Target: phage tail protein from Marinomonas, numbered along the chain shown: MRLTGKDFTLMIGDYQVRVESMNASITDNRKVVKENGIPVDYTNGDVECSGEIELNIKNFKLISAAAKSAGSWRELKPFDIGINGKVSGEEQSIELDKCLLRISDLINIDPNSNDQMKVKLPFDVTGPDFVTIDGTTYLSAHDIRDL
Starting design, an antibody Fv with heavy chain HC and light chain LC, each numbered sequentially from its own first residue: VH: EVQLQQSGAELVKPGASVKLSCTASGFTRGGPYVHWVKQRPEQGLEWIGRIDAYDGDIKYDPKFQGKATITADTSSNTAYLQLSSLTSEDTAVYYCARGKKMEYWGQGTTLTVSS VL: DIVLTQSQKFMSTSVGDRVSVTCKASQNLENNVAWYQQKPGQSPKALIYSAKFRYSGVPDRFTGSGSGTDFTLTISNVQSEDLAEYFCQQSFIWPLTFGGGTKLEIK

In silico complex, binder last:
């Protein structure tokens, strides 16, 4: 399942960060078990959501300032995404709980680049609410009881 | 349907403290986002704060810092609101609400502060 | 703090009418507004999130609209059970804040 969004503001730390676009994908690793070609059950598997935000270098510097305020990049708390975006081309409410930026990918960003340069920052959804679409959670109560 | 059960009505004297509780049943999802909301007659709804028991983050409206203390016990799916140094201004109905957007509300607990 | 102003404290209407409850924000909220219904003697109930999307089980006659600083909850074909107080709420910036409420009476 693919999720997209455009032109929205995030609160990262105490900073308002303007994001030009977002994409994310849900990966469901449950597999169908078949007997004689007929589905009979499913294997357990992880459900993951990862994506990236795209923003200009000026707004990346605000994220850097948020990391400084937190004391280090590793101390930068995850942020929530709550937007009106698109799921399979249809406008829908999208909520991503506790999006954590991948720190190793951030290290390769040149902060002296032109302010108009676009920066893509990967993230993983780590929160227990995971993903909510049009007010309906992707995970069931059963899926999260053991976490 | 999500069920949030709040503790019973309280009648207390000025200067005392009280601890209100909110227990969830039917919730098996993670993300224990629990908000507390105050409602006085003719004053509408006032957000007190929220606890996120997943990462331990607590947010308060500055008006309630020093007055309110929000805690949670994840083993019992119970959140608490402690109100200290009670005055007549604390007489209200107190709601717990669960979910990041306050989707699910408890029945309310009436607190009366009277000498 | 973000102030949400619901300029009409009381509104009176009749069954079958169309009524609009307004909410004005002190700053741009994009779409980060919710609407709640509180019937007499009951807890608030969530109606609308993200300015315009209905929660499951909310009748189609409830419509949210607006963005930025001006938001509206419209109730078409008003029913007697719609007698309630209606609150807007913002979730953009801490602390979360509510509008002052609008009480809807049904004649």
């Amino acid at each position: 399942m693919r999720l997209t969004g455009k032109d929205f503001t995030l609160m990262i730390g105490d900073y308002q960060v303007r994001v030009e676009s977002m994409n994310a994908s849900i990966t469901d690793n449950r597999k169908v078990v078949k007997e004689n070609g007929i589905p009979v059950d499913y294997t357990n598997g992880d459900v993951e959501c990862s994506g990236e935000i795209e923003l200009n270098i000026k707004n990346f510097k605000l994220i850097s300032a948020a990391a400084k305020s937190a004391g280090s990049w590793r101390e930068l708390k995850p942020f929530d995404i709550g937007i009106n975006g698109k799921v399979s081309g249809e406008e829908q409410s999208i909520e991503l709980d506790k999006c954590l930026l991948r720190i190793s990918d951030l290290i390769n960003i040149d902060p002296n680049s032109n302010d108009q340069m676009k920066v893509k920052l990967p993230f993983d959804v780590t929160g227990p609410d995971f993903v909510t679409i049009d007010g309906t959670t992707y995970l069931s109560a059963h899926d999260i009881r053991d976490l | 349907e999500v069920q949030l059960q709040q503790s019973g009505a309280e009648l207390v004297k000025p200067g005392a403290s009280v601890k209100l509780s909110c227990t969830a049943s039917g919730f098996t999802r993670g993300g224990p986002y629990v908000h507390w909301v105050k409602q006085r007659p003719e004053q509408g709804l006032e957000w007190i704060g929220r606890i996120d028991a997943y990462d331990g983050d607590i947010k308060y409206d500055p008006k309630f810092q020093g007055k309110a203390t929000i805690t949670a016990d994840t083993s019992s799916n119970t959140a608490y609101l402690q109100l200290s140094s009670l005055t007549s201004e604390d007489t209200a109905v107190y709601y717990c609400a669960r979910g990041k957007k306050m989707e699910y509300w408890g029945q309310g607990t009436t607190l009366t502060v009277s000498s | 703090d973000i102030v949400l102003t619901q300029s009409q404290k009381f509104m009176s209407t009749s069954v079958g009418d169309r009524v609009s409850v307004t909410c004005k924000a002190s700053q741009n909220l994009e779409n980060n507004v919710a609407w709640y219904q509180q019937k007499p003697g009951q807890s608030p109930k969530a109606l609308i999130y993200s300015a315009k999307f209905r929660y499951s089980g909310v009748p189609d006659r409830f419509t949210g609209s607006g963005s930025g600083t001006d938001f509206t909850l419209t109730i078409s074909n008003v029913q007697s059970e719609d007698l309630a107080e209606y609150f807007c709420q913002q979730s953009f910036i801490w602390p979360l804040t509510f509008g002052g409420g609008t009480k809807l009476e049904i004649k």
Every structure and outcome here is computed, not measured, so real experiments could tell a different story.

Assess whether HC D55E damages predicted binding to the target. Asp55 sits in CDR-H2 of the starting design, where it forms a salt bridge with the target's Lys98. The swap keeps the negative charge and makes the side chain slightly longer.

Result: It does; predicted binding suffers. The variant's modelled pose is too uncertain to read new contacts from. Since the charge is unchanged, the added length is the likely problem. The starting design remains the running best.

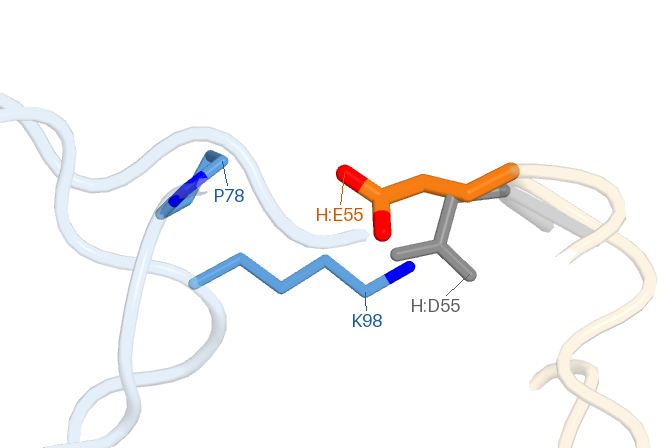
HC D55E near the target's Pro78 and Lys98, with the old side chain in gray, the new one in orange and the target's residues in blue. In every panel, a dashed line is a polar contact in that particular model; only those that persist from model to model count as bonds in the text.

I'd be much obliged if you could tell me whether HC D57N improves the predicted affinity of this binder for the target. Asp57, also in CDR-H2, has no steady contact with the target in the running best. Asparagine is almost the same size but carries no charge.

Result: No, predicted affinity drops sharply. No reliable pose emerges, and the contacts don't explain the size of the loss. The missing negative charge is a possible cause, as the target's Lys77 lies nearby. The swap is dropped.

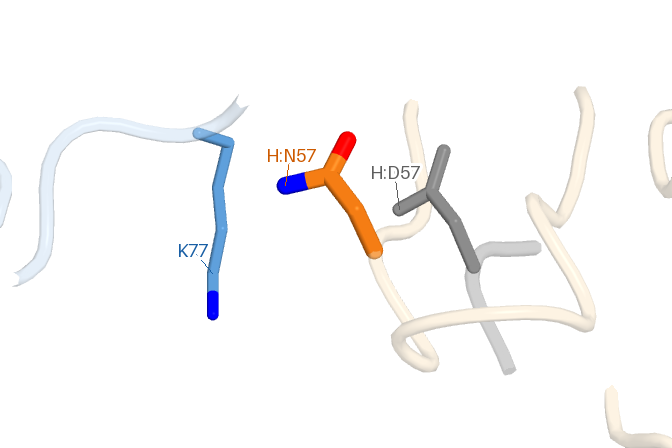
HC D57N beside the target's Lys77.

Should HC K100M + LC S50Q be avoided? In the running best, HC Lys100 in CDR-H3 forms salt bridges with the target's Asp80 and Asp97. LC Ser50 in CDR-L2 hydrogen-bonds to the target's Asn84 through both its backbone and its side chain.

Result: Yes, predicted binding drops sharply. The pose is again unclear. Methionine cannot pair with two acids, which probably hurts, but the swaps come together and neither can be blamed alone. The running best is unchanged.

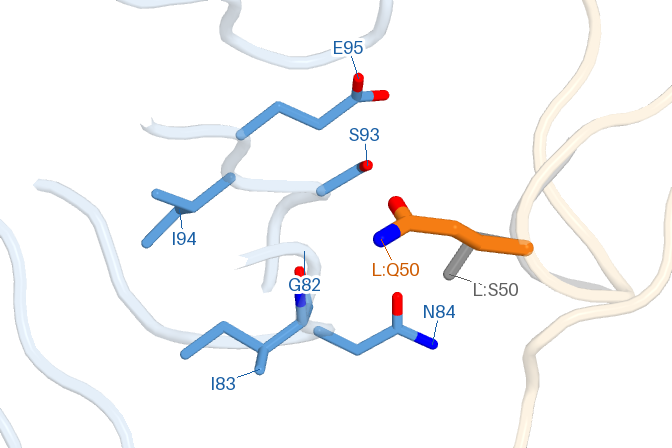
LC S50Q, laid onto the earlier design's pose, near the target's Gly82, Ile83, Asn84, Ser93, Ile94 and Glu95.

Assess whether HC Y54L + LC E30Q damages predicted binding to the target. HC Tyr54 in CDR-H2 packs against the target's Pro128. LC Glu30 in CDR-L1 packs on the target's Thr9, hydrogen-bonds to its side chain and backbone, and forms a salt bridge with the target's Arg18.

Result: It does; predicted binding suffers. The model offers no dependable view of the new contacts. The pair gives up an aromatic ring and a negative charge, and either loss could matter. Neither swap is kept.

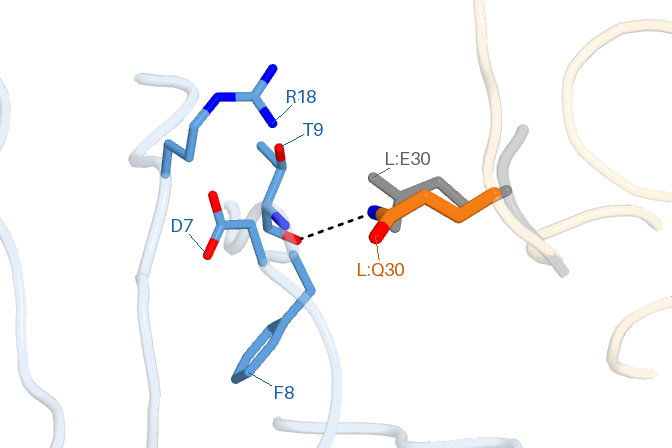
LC E30Q near the target's Asp7, Phe8, Thr9 and Arg18.

I'd be much obliged if you could tell me whether HC D52N + LC Y49K improves the predicted affinity of this binder. HC Asp52 in CDR-H2 forms a salt bridge with the target's Lys98. LC Tyr49, a framework residue, packs on the target's Ser93, Asp134 and Gly135, and its side chain hydrogen-bonds to the backbone of the last two.

Result: No, predicted affinity drops sharply. The pose cannot be trusted in detail. Asparagine cannot form the salt bridge and lysine has no ring, so both changes are suspects and the blame stays shared. The running best is still the starting design.

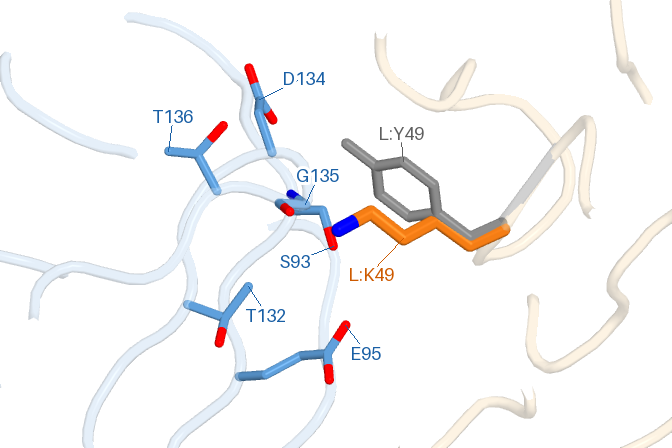
LC Y49K, laid onto the earlier design's pose, near the target's Ser93, Glu95, Thr132, Asp134, Gly135 and Thr136.

Should LC S50R be avoided? This swap replaces the small Ser50, with its hydrogen bonds to the target's Asn84, by a long, positively charged side chain.

Result: No, it boosts predicted binding. Arg50 still hydrogen-bonds to Asn84, and its side chain now also packs on the target's Gly82 and Ile83 and hydrogen-bonds to their backbone. The extra reach likely explains the gain. This variant becomes the running best.

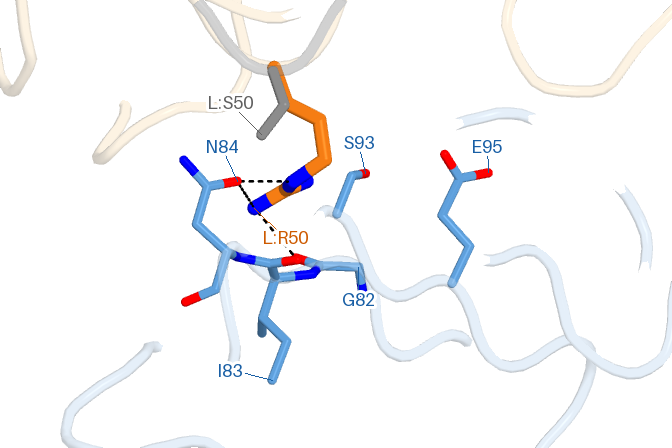
LC S50R near the target's Gly82, Ile83, Asn84, Ser93 and Glu95.

Assess whether HC G30R damages predicted binding to the target. Gly30 in CDR-H1 has no side chain and only grazes the target's Asp129.

Result: It doesn't; predicted binding improves. Arg30 makes light contact with the target's Asp129, Thr137, Leu139 and Ile144, while HC Pro32 stops packing on the target's Pro128. A larger side chain covering more surface is the probable reason, though the contacts are weak. The swap joins LC Arg50 in the running best.

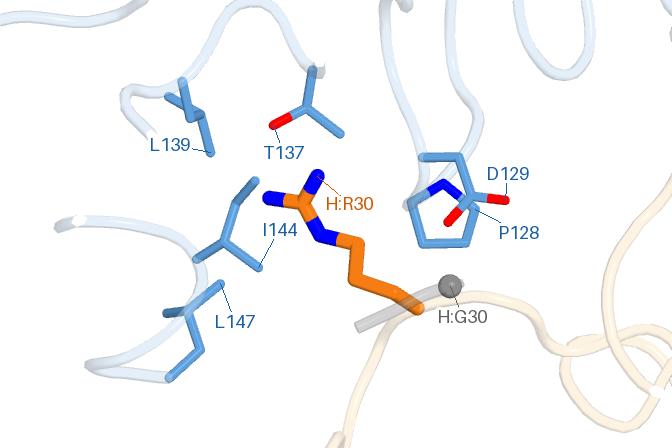
HC G30R near the target's Pro128, Asp129, Thr137, Leu139, Ile144 and Leu147.

I'd be much obliged if you could tell me whether LC K52H improves the predicted affinity of this binder for the target. Lys52 in CDR-L2 forms a salt bridge with the target's Glu91.

Result: No, predicted affinity is steady. His52 loses the salt bridge and only grazes the target's Asn84, so this charge pair seems to contribute little on its own. The running best keeps Lys52.

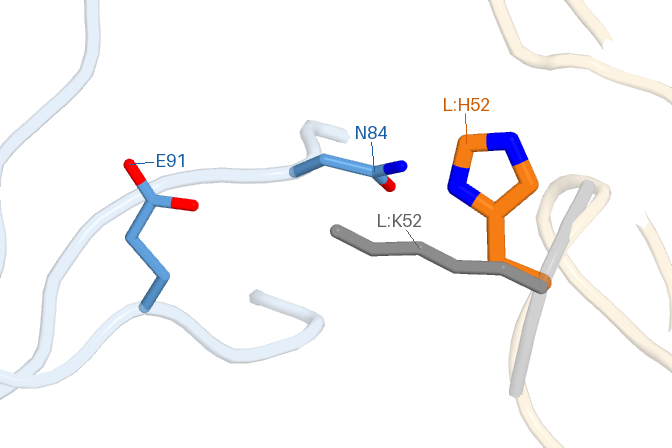
LC K52H near the target's Asn84 and Glu91.

Should HC Y33V + LC K52H be avoided? The histidine swap returns, now with a partner. HC Tyr33 in CDR-H1 hydrogen-bonds to the target's Asp80, and LC Lys52 again pairs with the target's Glu91.

Result: No, it boosts predicted binding. Val33 has no steady contact, His52 hydrogen-bonds to Glu91, and HC Lys100 now sits close to the target's Lys98, a like charge. The contacts don't explain the gain. K52H alone was neutral, which points towards Y33V or the combination. Both swaps enter the running best.

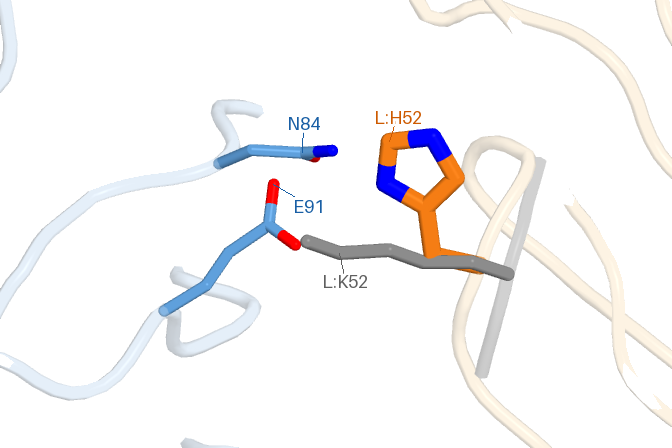
LC K52H, in the variant that also carries HC Y33V, near the target's Asn84 and Glu91.

Assess whether LC Y49F damages predicted binding to the target. Tyr49 packs on the target's Ser93, and its side chain hydrogen-bonds to the backbone of Asp134 and Gly135. Phenylalanine keeps the ring but loses the hydroxyl.

Result: It doesn't; predicted binding is stable. Phe49 packs on all three of those residues, and LC Phe53 now packs on Asp134 too. Ring contact probably makes up for the lost hydrogen bonds. With no gain, Tyr49 stays in the running best.

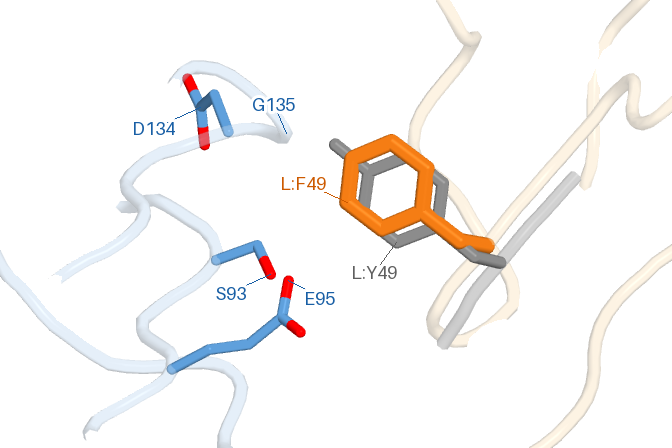
LC Y49F near the target's Ser93, Glu95, Asp134 and Gly135.

I'd be much obliged if you could tell me whether LC Y49A + LC F92W improves the predicted affinity of this binder. Tyr49 makes the contacts just described, and Phe92 in CDR-L3 packs on the target's Thr9.

Result: No, predicted affinity drops sharply. Trp92 packs on Thr9 and also on the target's Gln16, but Ala49 touches nothing steadily, and LC Glu30 no longer packs on the target's Phe8. Losing the ring at 49 is the likelier cause, though the pair doesn't prove it. The running best is unchanged.

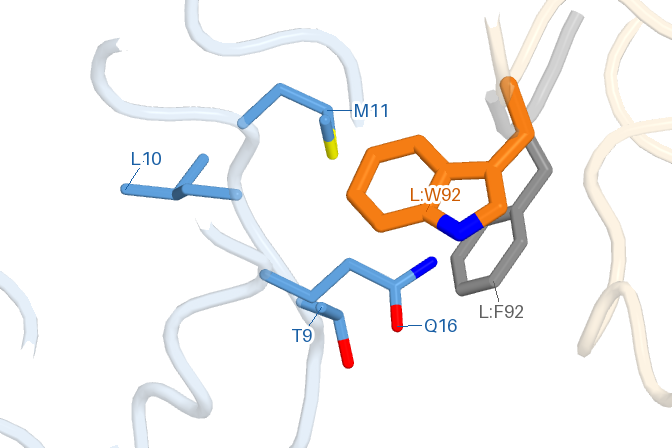
LC F92W near the target's Thr9, Leu10, Met11 and Gln16.

Should HC Y54R be avoided? In the running best, Tyr54 packs on the target's Lys98 and Pro128.

Result: Yes, predicted binding drops. Arg54 gains a salt bridge with the target's Asp97 but sits close to Lys98, and the packing is gone. Repulsion between like charges, along with the lost ring, plausibly outweighs the new pairing. Tyr54 stays.

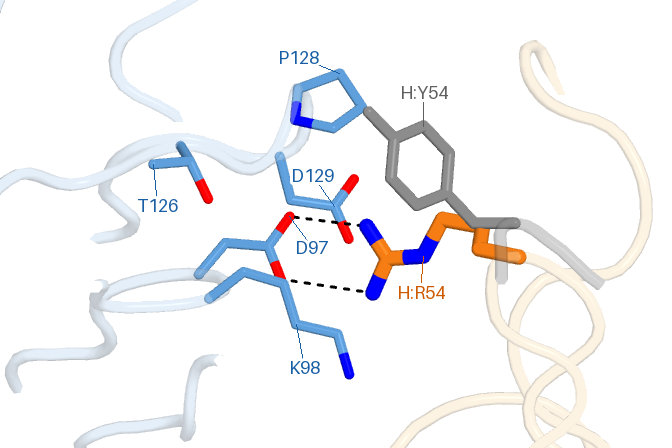
HC Y54R near the target's Asp97, Lys98, Thr126, Pro128 and Asp129.

Assess whether HC P32S + HC Y54W damages predicted binding to the target. Pro32 in CDR-H1 has no steady contact, while Tyr54 packs on the target's Lys98 and Pro128.

Result: It doesn't; predicted binding is stable. Trp54 packs on the same two residues, and Ser32 still touches nothing steadily. One aromatic ring seems able to stand in for another here. The running best is not replaced.

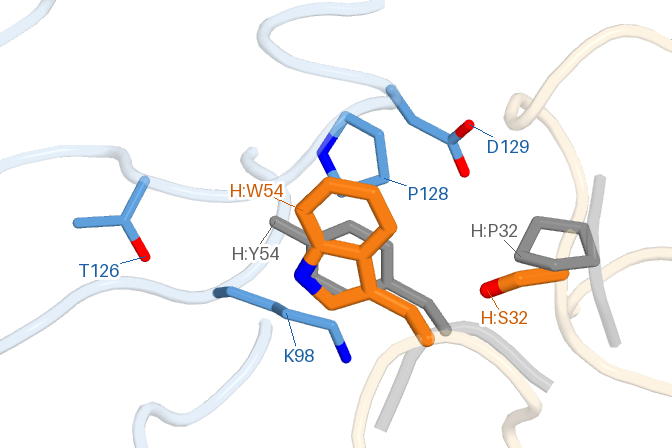
HC Y54W and HC P32S near the target's Lys98, Thr126, Pro128 and Asp129.

I'd be much obliged if you could tell me whether LC H52K improves the predicted affinity of this binder. This restores the original lysine in the running best, where His52 hydrogen-bonds to the target's Glu91.

Result: No, predicted affinity is steady. Lys52 regains its salt bridge with Glu91, and LC Arg50 adds a hydrogen bond to the target's Ser93 and a salt bridge with Glu95. Either side chain can evidently partner the acid. It also suggests that the earlier gain with Y33V didn't depend on histidine. His52 is kept.

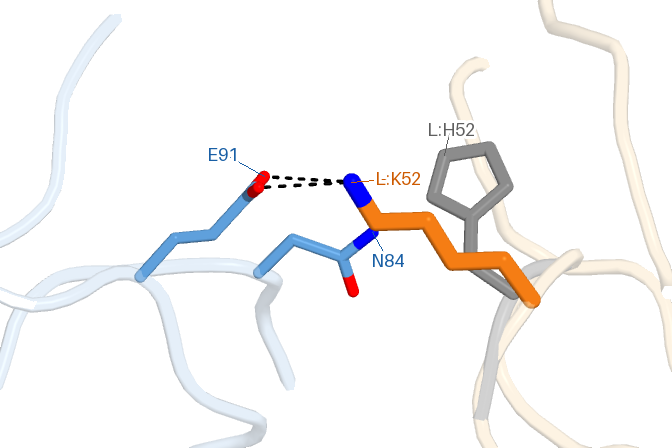
LC H52K near the target's Asn84 and Glu91.

Should LC R50L + LC F53H be avoided? Arg50 packs on the target's Gly82, Ile83 and Asn84 and hydrogen-bonds to Gly82 and Asn84. Phe53, also in CDR-L2, packs on the target's Asn84, Glu91, Gln92 and Ser93.

Result: Not necessarily; it's predicted to be neutral. Leu50 still packs on Gly82 and Ile83, while His53 packs on Ser93 and hydrogen-bonds to Asn84 and Asp134. New polar contacts may offset those lost, but the pair hides each swap's own effect. The running best stands.

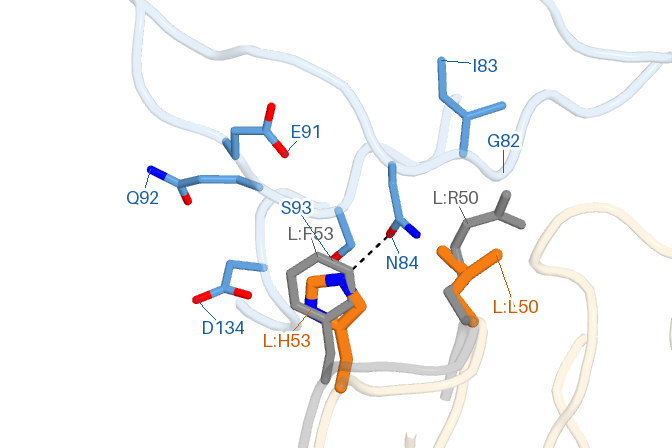
LC R50L and LC F53H near the target's Gly82, Ile83, Asn84, Glu91, Gln92, Ser93 and Asp134.

Assess whether LC Y49H damages predicted binding to the target. Tyr49 still packs on Ser93 and hydrogen-bonds to the backbone of Asp134 and Gly135.

Result: It doesn't; predicted binding is stable. His49 packs on Asp134 alone, and HC Arg29 stops packing on the target's Ile144. A smaller aromatic ring appears to be enough. Tyr49 remains.

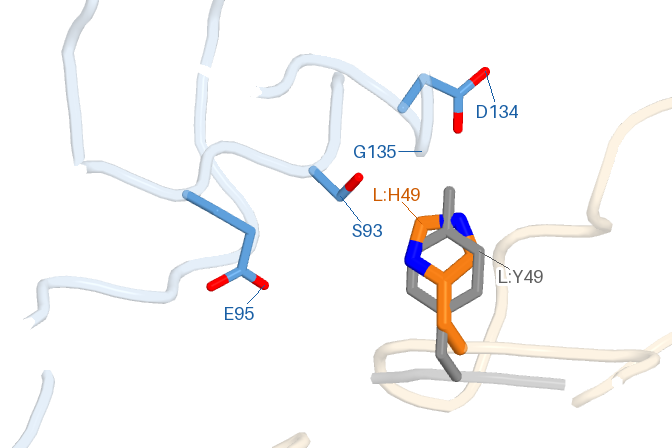
LC Y49H near the target's Ser93, Glu95, Asp134 and Gly135.

The overall best is therefore the variant that brought in HC Y33V + LC K52H, on top of LC S50R and HC G30R. It is predicted to bind far better than the starting design, with moderate confidence in its interface.

Final design: VH: EVQLQQSGAELVKPGASVKLSCTASGFTRRGPVVHWVKQRPEQGLEWIGRIDAYDGDIKYDPKFQGKATITADTSSNTAYLQLSSLTSEDTAVYYCARGKKMEYWGQGTTLTVSS VL: DIVLTQSQKFMSTSVGDRVSVTCKASQNLENNVAWYQQKPGQSPKALIYRAHFRYSGVPDRFTGSGSGTDFTLTISNVQSEDLAEYFCQQSFIWPLTFGGGTKLEIK

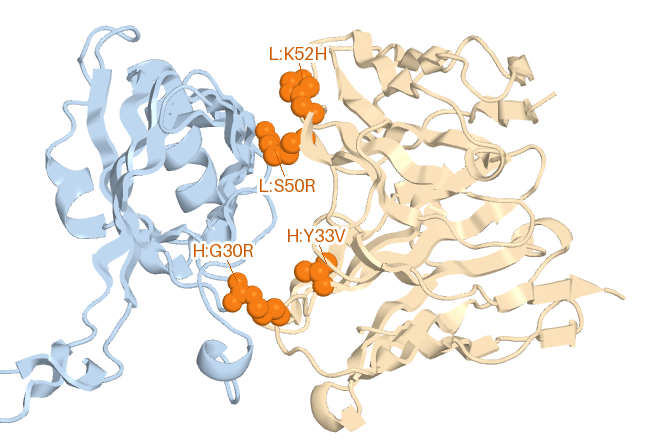
The whole final complex, with the target in pale blue, the binder in pale orange and the side chains that differ from the start as orange spheres.

What does this target want from a binder? The predictions favor matching its charges. In the final model, HC Asp52 and Asp55 both pair with the target's Lys98, and HC Asp57 pairs with Lys77. Aspartate is favored at 55 over the longer glutamate, and at 57 over uncharged asparagine. Position 52 probably needs its charge too, but D52N was only tried alongside another swap. HC Lys100 faces the target's Asp80 and Asp97, so a positive charge makes sense there, with the same caveat for K100M.

Aromatic side chains suit two places. At HC 54, tyrosine packs on Lys98 and Pro128 and tryptophan is tolerated, whereas arginine is predicted to weaken binding; leucine also fared worse, but in a pair. At LC 49, tyrosine, phenylalanine and histidine are predicted to be equivalent, while alanine and lysine appear only in pairs that fared far worse.

At LC 50, arginine's reach to Gly82 and Ile83 is favored over serine. Leucine may also serve, though it was tested only with F53H. LC 52 accepts lysine or histidine near Glu91. HC 30 favors arginine over glycine, and HC 33 seems to favor valine over tyrosine, for reasons the contacts don't show.

The main things to avoid are removing the aspartates of CDR-H2, placing a positive charge beside Lys98, and stripping the ring from LC 49. LC Glu30 and Phe92 contact Thr9, but their swaps came only in pairs, so their own contributions remain open.